# Nanobody design against an ACT domain-containing protein

The target is an ACT domain-containing protein from *Anaerococcus murdochii*.

Target sequence: MDKNPIVGMSDVGEFTSFKITEYLMNRKVGYIKNVLDIFQYMHIPVEHIPTSIDSISILVRSEYLEDSSKKSSIVNAINNSFDLDELVVRDFLKSIAIVGEGLKDQMTTALYIISDVLNQNQIKIEYIIQGASNNSLFILINKKDEKLCLKSLYKAIYEDKVLDK

Starting nanobody, numbered sequentially: QVQLQESGGGLVQPGGSLRLSCAASGSNFRLVISGWYRQVPGKERELVATIFEDDSTEFADSARGRFTISRGNAKNTVYLQMNNLKPEDTAVYYCWSFIPSGEYRITWGQGTQVTVSS

Predicted starting complex, target first:
């Protein structure tokens, strides 16, 4: 209860996101499978798949897209396979992993502190993903903010000990 | 910030030809991958032709053999040459492209009407 629930924080990679928006997507059986078929065909591992009612983002490690023709082929395949309203591709996303077994019971408090720190430093959260095991949190930010993000979180959590009682 | 403008549509008889143009406007803009789709009101769109950054091309079955797609020398213009036109080619034709690197969106224009009737 009075211990810091966070064991570690680190940069865990650079990502590219493909955000697909299509009206009434949530009513179309197999939509997500059909999107993932494209990435499977291209032999690209998918790491995160945040969804909304009409939108899905496919997050892949940028290292798998170093051949620029792969990004173009994925874009063409998506555009050809769906009657989409919008496709947005974003590079330069950094994932910050925040891990600890204590997060299973204290995620709300950790999120409050993390959000406050990032807000004070004017760091935009691009994606936030609670890991399926409930002991991790992934925060995706623009690469330009990575150093400030890690420094500010480290100061708050390990130097100022704001998560200790 | 990037705008695409289509031109070259119109009324043509069956068996006729039209050449559609798509010009990108904006400072230092260059088309990387571009294409054309068409849509009849009330129906889903059909991608008819794509040109990739290496100038390789893909076509829908309905267009293969009758349509060709090419770039202008400055690579900020894309052309769709449509030959042996049929009444079922009647649609609004839209060009699309995407901008390289960073954050980008697929961009498309406002469309140009192609009508094929006797």

All structures and binding outcomes here come from prediction rather than measurement.

## 1. E103Y

E103Y, in the binder's CDR3, ranks far worse than the starting design, our initial baseline. The glutamate lies against target V88 and R90 and forms a salt bridge with R90. Tyrosine removes the charge and adds a bulky ring, and either change may be why no reliable complex is predicted.

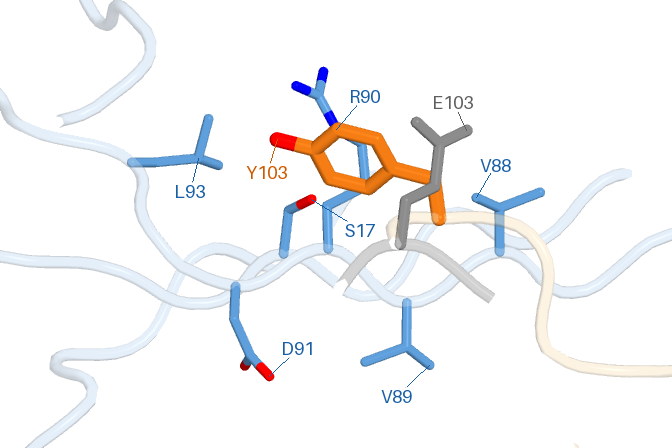
E103Y overlaid on the baseline pose near target V88 and R90, with the old side chain gray, the new one orange and target residues blue. Dashes in these pictures mark polar contacts in a single prediction; some don't hold up in repeat predictions, and the text doesn't count them.

## 2. F52W

The calculation strongly disfavors F52W, in CDR2. The phenylalanine rests on target N76, in a helix, whereas the tryptophan variant has no dependable placement. Both residues are aromatic, so the larger double ring may simply fit poorly here.

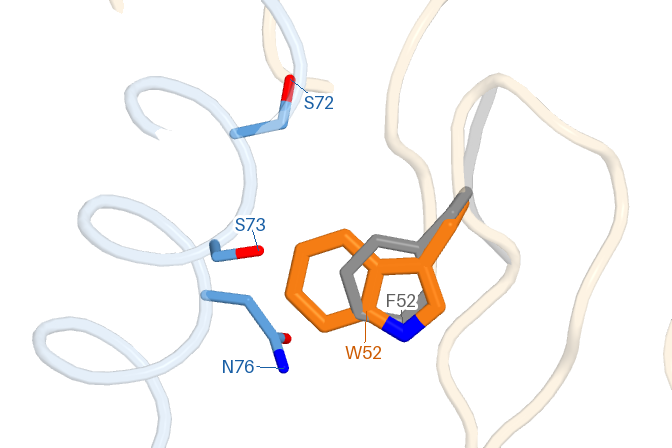
F52W overlaid on the baseline pose beside target S72, S73 and N76.

## 3. Y104V

Y104V, in CDR3, ranks far worse. The tyrosine touches target V89 and forms a backbone-to-backbone hydrogen bond with it. Valine could in principle make that bond too, so the lack of a credible complex suggests that the tyrosine side chain matters in its own right.

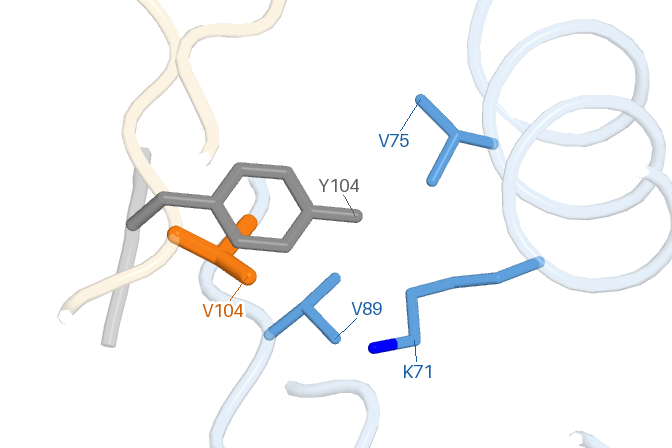
Y104V overlaid on the baseline pose near target K71, V75 and V89.

## 4. I106L

I106L, also in CDR3, ranks better and becomes the baseline. Isoleucine contacts target V75, N79 and L87, with a backbone hydrogen bond to L87. Leucine keeps all of this except the V75 contact. Moving the branch one carbon farther from the backbone may ease the fit between the target's helix and strand.

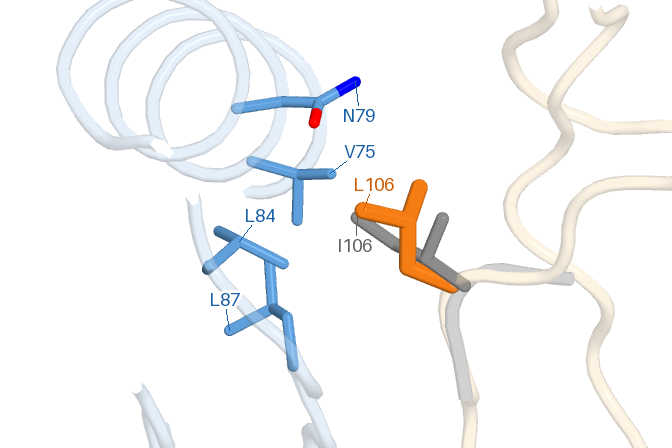
I106L among target V75, N79, L84 and L87.

## 5. E53D

E53D, in CDR2, is heavily disfavored by the calculation. The glutamate hydrogen-bonds to target S72, while the aspartate variant has no trustworthy binding mode. The charge is unchanged, so the likely issue is reach or geometry, since aspartate is one carbon shorter.

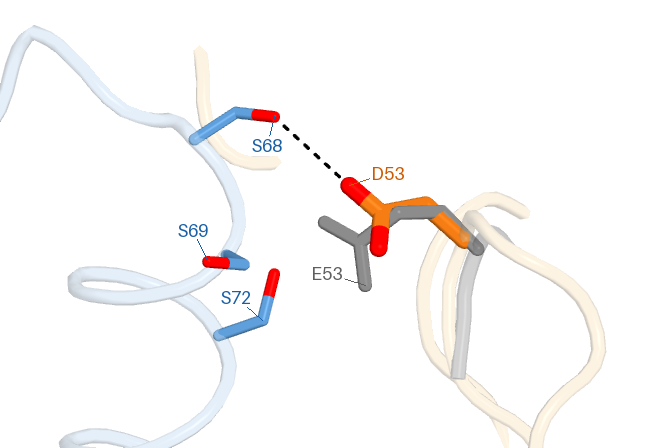
E53D near target S68, S69 and S72.

## 6. F52E

With F52E, the design ranks far worse. In the current baseline, the CDR2 ring covers both S72 and N76 of the target. Glutamate replaces that flat, nonpolar surface with a charge that is costly to bury, which may explain why no convincing complex emerges.

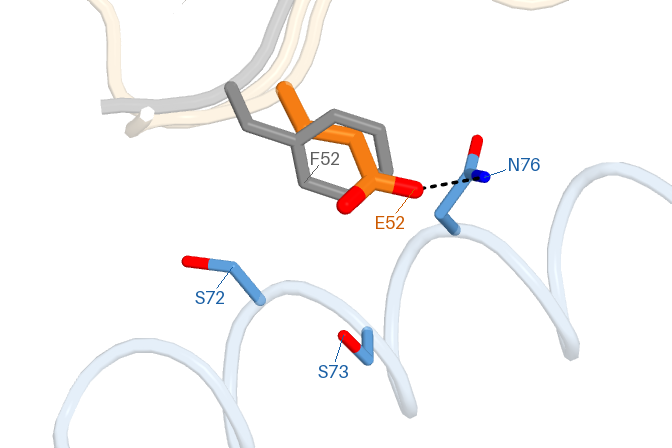
F52E beside target S72, S73 and N76.

## 7. T50S

The CDR2 mutation T50S ranks far worse. Threonine both hydrogen-bonds to target N76 and presses against it. Serine retains the hydroxyl, yet the binder's placement becomes uncertain. The missing methyl group may supply packing or hold the hydroxyl in a useful orientation.

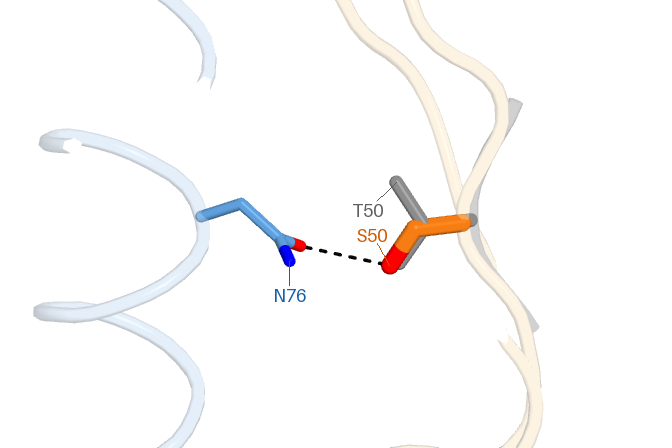
T50S next to target N76.

## 8. F98T

F98T, in CDR3, is strongly disfavored by the calculation. The phenylalanine spans target V75 in the helix and V89 in the strand. Threonine is probably too small and polar to cover this hydrophobic patch, and no reliable complex is found.

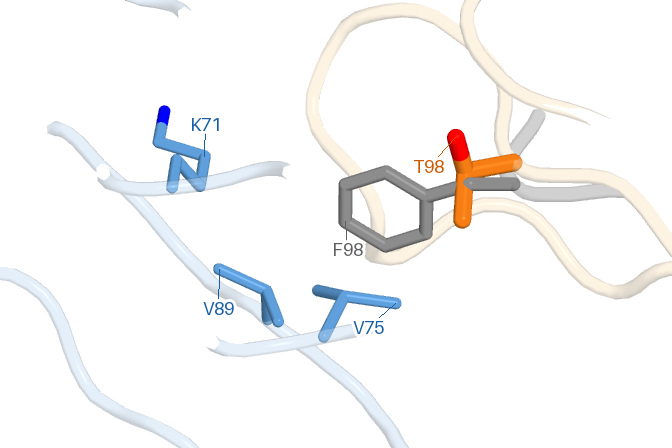
F98T overlaid on the baseline pose near target K71, V75 and V89.

## 9. E58P

E58P, in CDR2, ranks far below the baseline. The glutamate accepts a hydrogen bond from target N76. Proline's side chain cannot do this, and its ring also constrains the backbone. Either effect could leave the complex as poorly defined as it is here.

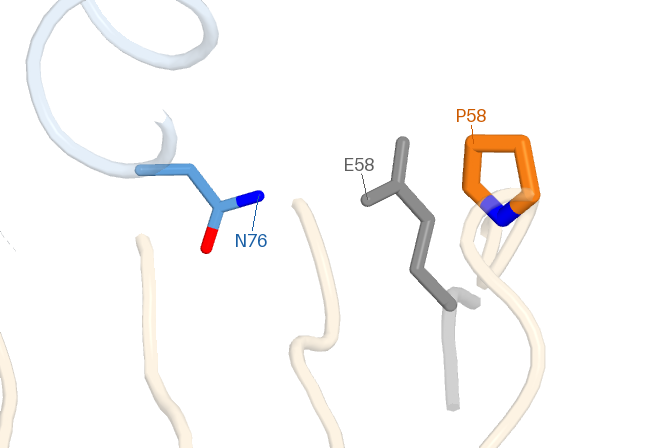
E58P overlaid on the baseline pose near target N76.

## 10. Y104L

The calculation weighs heavily against Y104L. In this baseline, the CDR3 tyrosine leans on target K71 while its backbone bonds to V89. Leucine, like valine before it, gives no dependable complex. Hydrophobicity alone appears insufficient, and the ring, its hydroxyl or both may be needed.

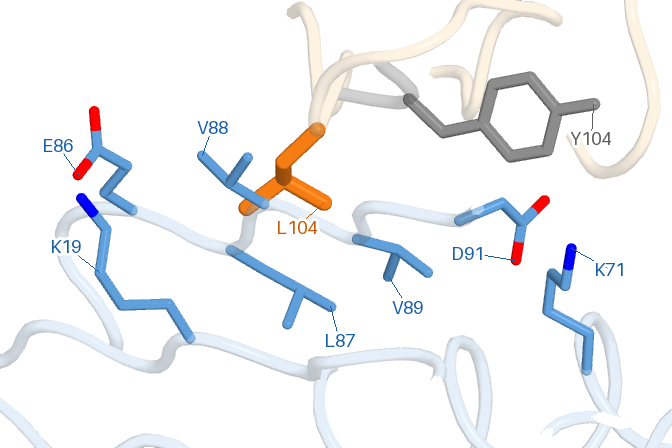
Y104L overlaid on the baseline pose near target K71 and the stretch E86 to V89.

## 11. L106G

L106G ranks far worse. The CDR3 leucine sits against target N79 and L87 and pairs with the L87 backbone. With glycine, the binder finds no clear placement. Removing the side chain probably leaves a gap and loosens the backbone that pairs with the target strand.

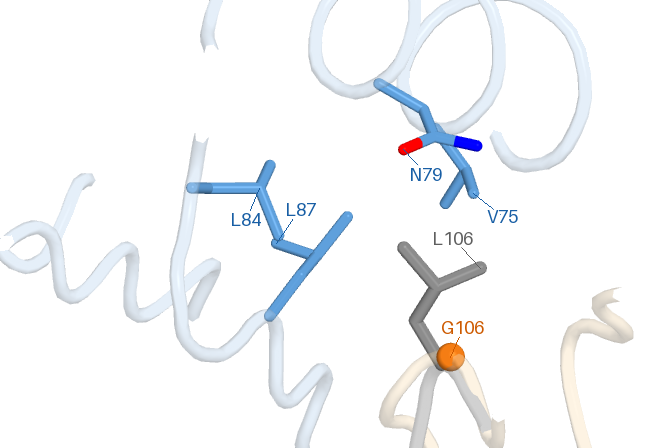
L106G overlaid on the baseline pose among target V75, N79, L84 and L87.

## 12. E58R

E58R is sharply disfavored by the calculation. It replaces the CDR2 carboxylate bonded to target N76 with a longer, positively charged hydrogen-bond donor, and no credible complex results. Taken with the proline variant, this suggests that the position benefits from an acceptor.

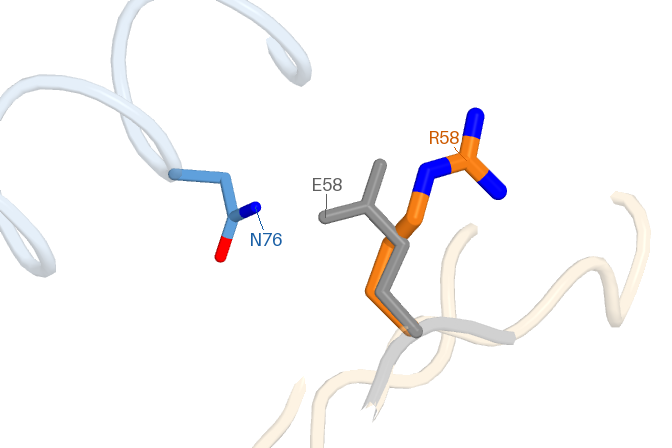
E58R overlaid on the baseline pose near target N76.

## 13. F52L

F52L ranks worse, though less severely than the tryptophan or glutamate variants. Leucine loses the ring's contacts with target S72 and N76 and makes no lasting ones of its own. Binder T50 also lets go of N76, and binder R45 loses its hydrogen bond to the target N79 backbone. A backbone bond gained between binder G102 and target D91 apparently does not compensate. All three substitutions point to a need for phenylalanine's size and flat shape.

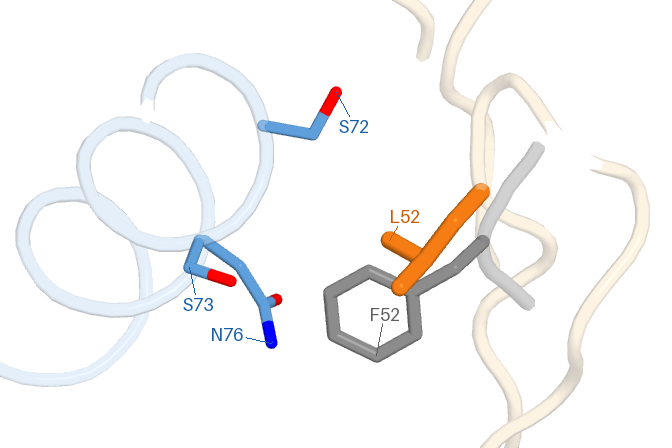
F52L beside target S72, S73 and N76.

## 14. F98L

F98L ranks about the same, and the baseline keeps its phenylalanine. Leucine holds on to target V75 but no longer reaches V89. Set against the threonine result, this suggests that the CDR3 position needs a sizable hydrophobic side chain, though not necessarily a ring.

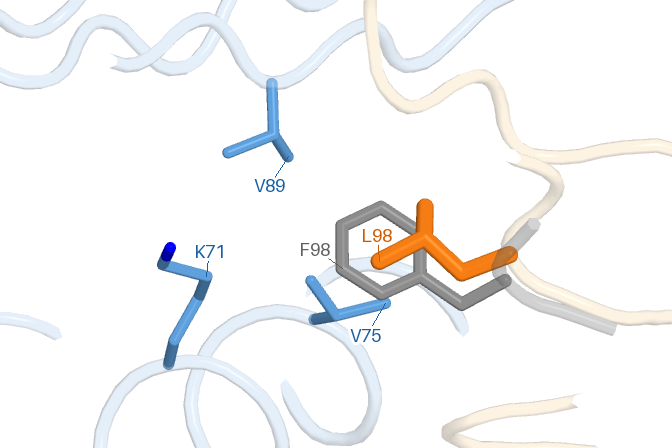
F98L near target K71, V75 and V89.

## 15. P100Y

The calculation favors P100Y, in CDR3, and it joins I106L in the baseline. Neither proline nor tyrosine touches the target consistently. Elsewhere, binder Y104 gains contact with target V89, while binder R45 loses its salt bridge to target D83 and binder T50 loses its hydrogen bond and packing with target N76. These contacts do not explain the improvement, though releasing proline's constraint might let the loop settle differently.

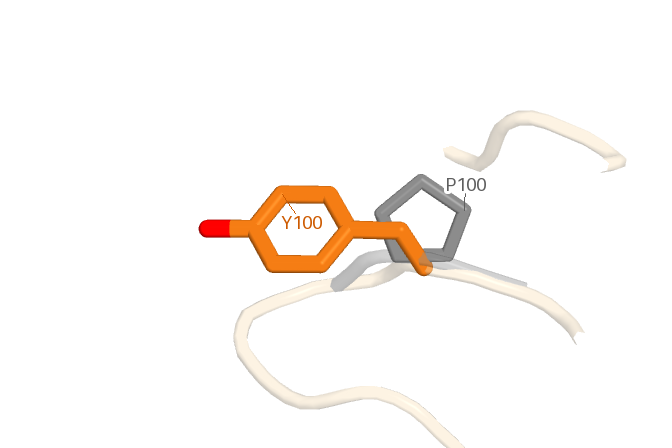
P100Y, with no target residue close enough to be drawn.

## 16. I33L

I33L, in CDR1, ranks better and is carried forward. Isoleucine at this stage touches target S72 and V75, and leucine adds N76. Binder R45 recovers its salt bridge with target D83, binder T50 again hydrogen-bonds to N76, and binder F52 regains S72. Leucine's shape may seat the nanobody more snugly along the helix.

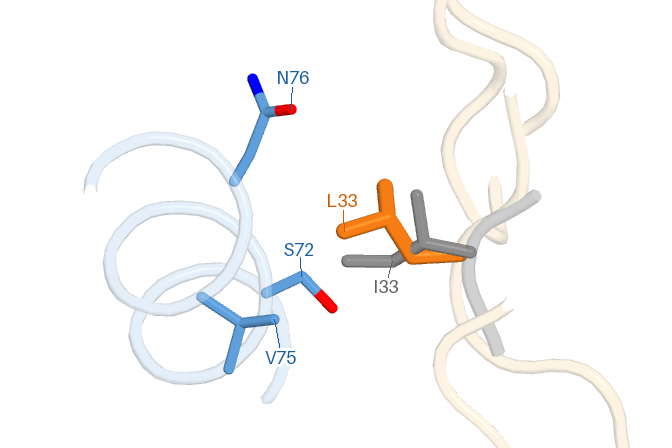
I33L beside target S72, V75 and N76.

## The resulting design

The best design carries I33L/P100Y/I106L. It ranks far better than the start, and its interface is predicted with moderate confidence.

Final sequence: QVQLQESGGGLVQPGGSLRLSCAASGSNFRLVLSGWYRQVPGKERELVATIFEDDSTEFADSARGRFTISRGNAKNTVYLQMNNLKPEDTAVYYCWSFIYSGEYRLTWGQGTQVTVSS

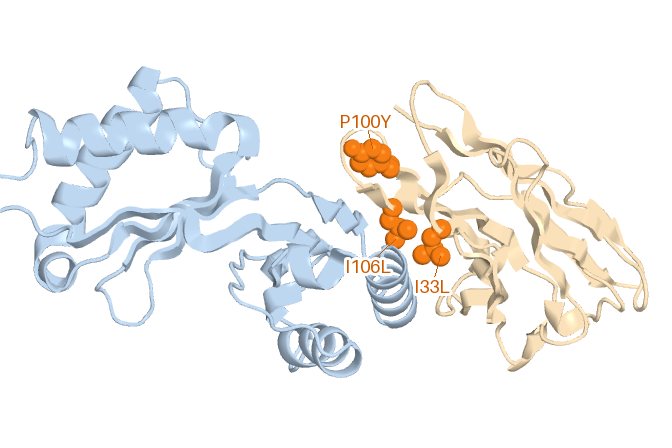
The whole final complex, with the target pale blue, the binder pale orange and the side chains that differ from the start as orange spheres.

## What the predictions favor for this target

The modelled binder grips a helix and a neighboring strand. On the helix, target N76 is the hub, packed against by binder L33, T50 and F52 and hydrogen-bonded by T50 and E58. The predictions favor leucine over isoleucine at 33, threonine's hydroxyl and methyl at 50, phenylalanine at 52 and a carboxylate at 58.

Along the strand, binder Y104 and L106 form backbone bonds with target V89 and L87. The favored side chains are tyrosine at 104, leucine at 106 and a large hydrophobic residue at 98, facing target V75. Tyrosine is preferred to proline at binder position 100, apparently for an indirect reason.

The final model also has salt bridges from binder R45 to target D83 and from binder R105 to target E86. Binder L47 contacts target N80, and binder W108 contacts target L84 and D85. None of these four binder positions is tested by mutation.

The predictions argue against trimming side chains at binder positions 50, 53 and 106, and against a small polar residue at 98. They also disfavor proline or arginine at 58, tyrosine at 103, valine or leucine at 104, and tryptophan, glutamate or leucine at 52. Glutamate remains the preferred residue of those tried at 53 and 103, although their original bonds to target S72 and R90 are absent from the final model, so the reason is uncertain.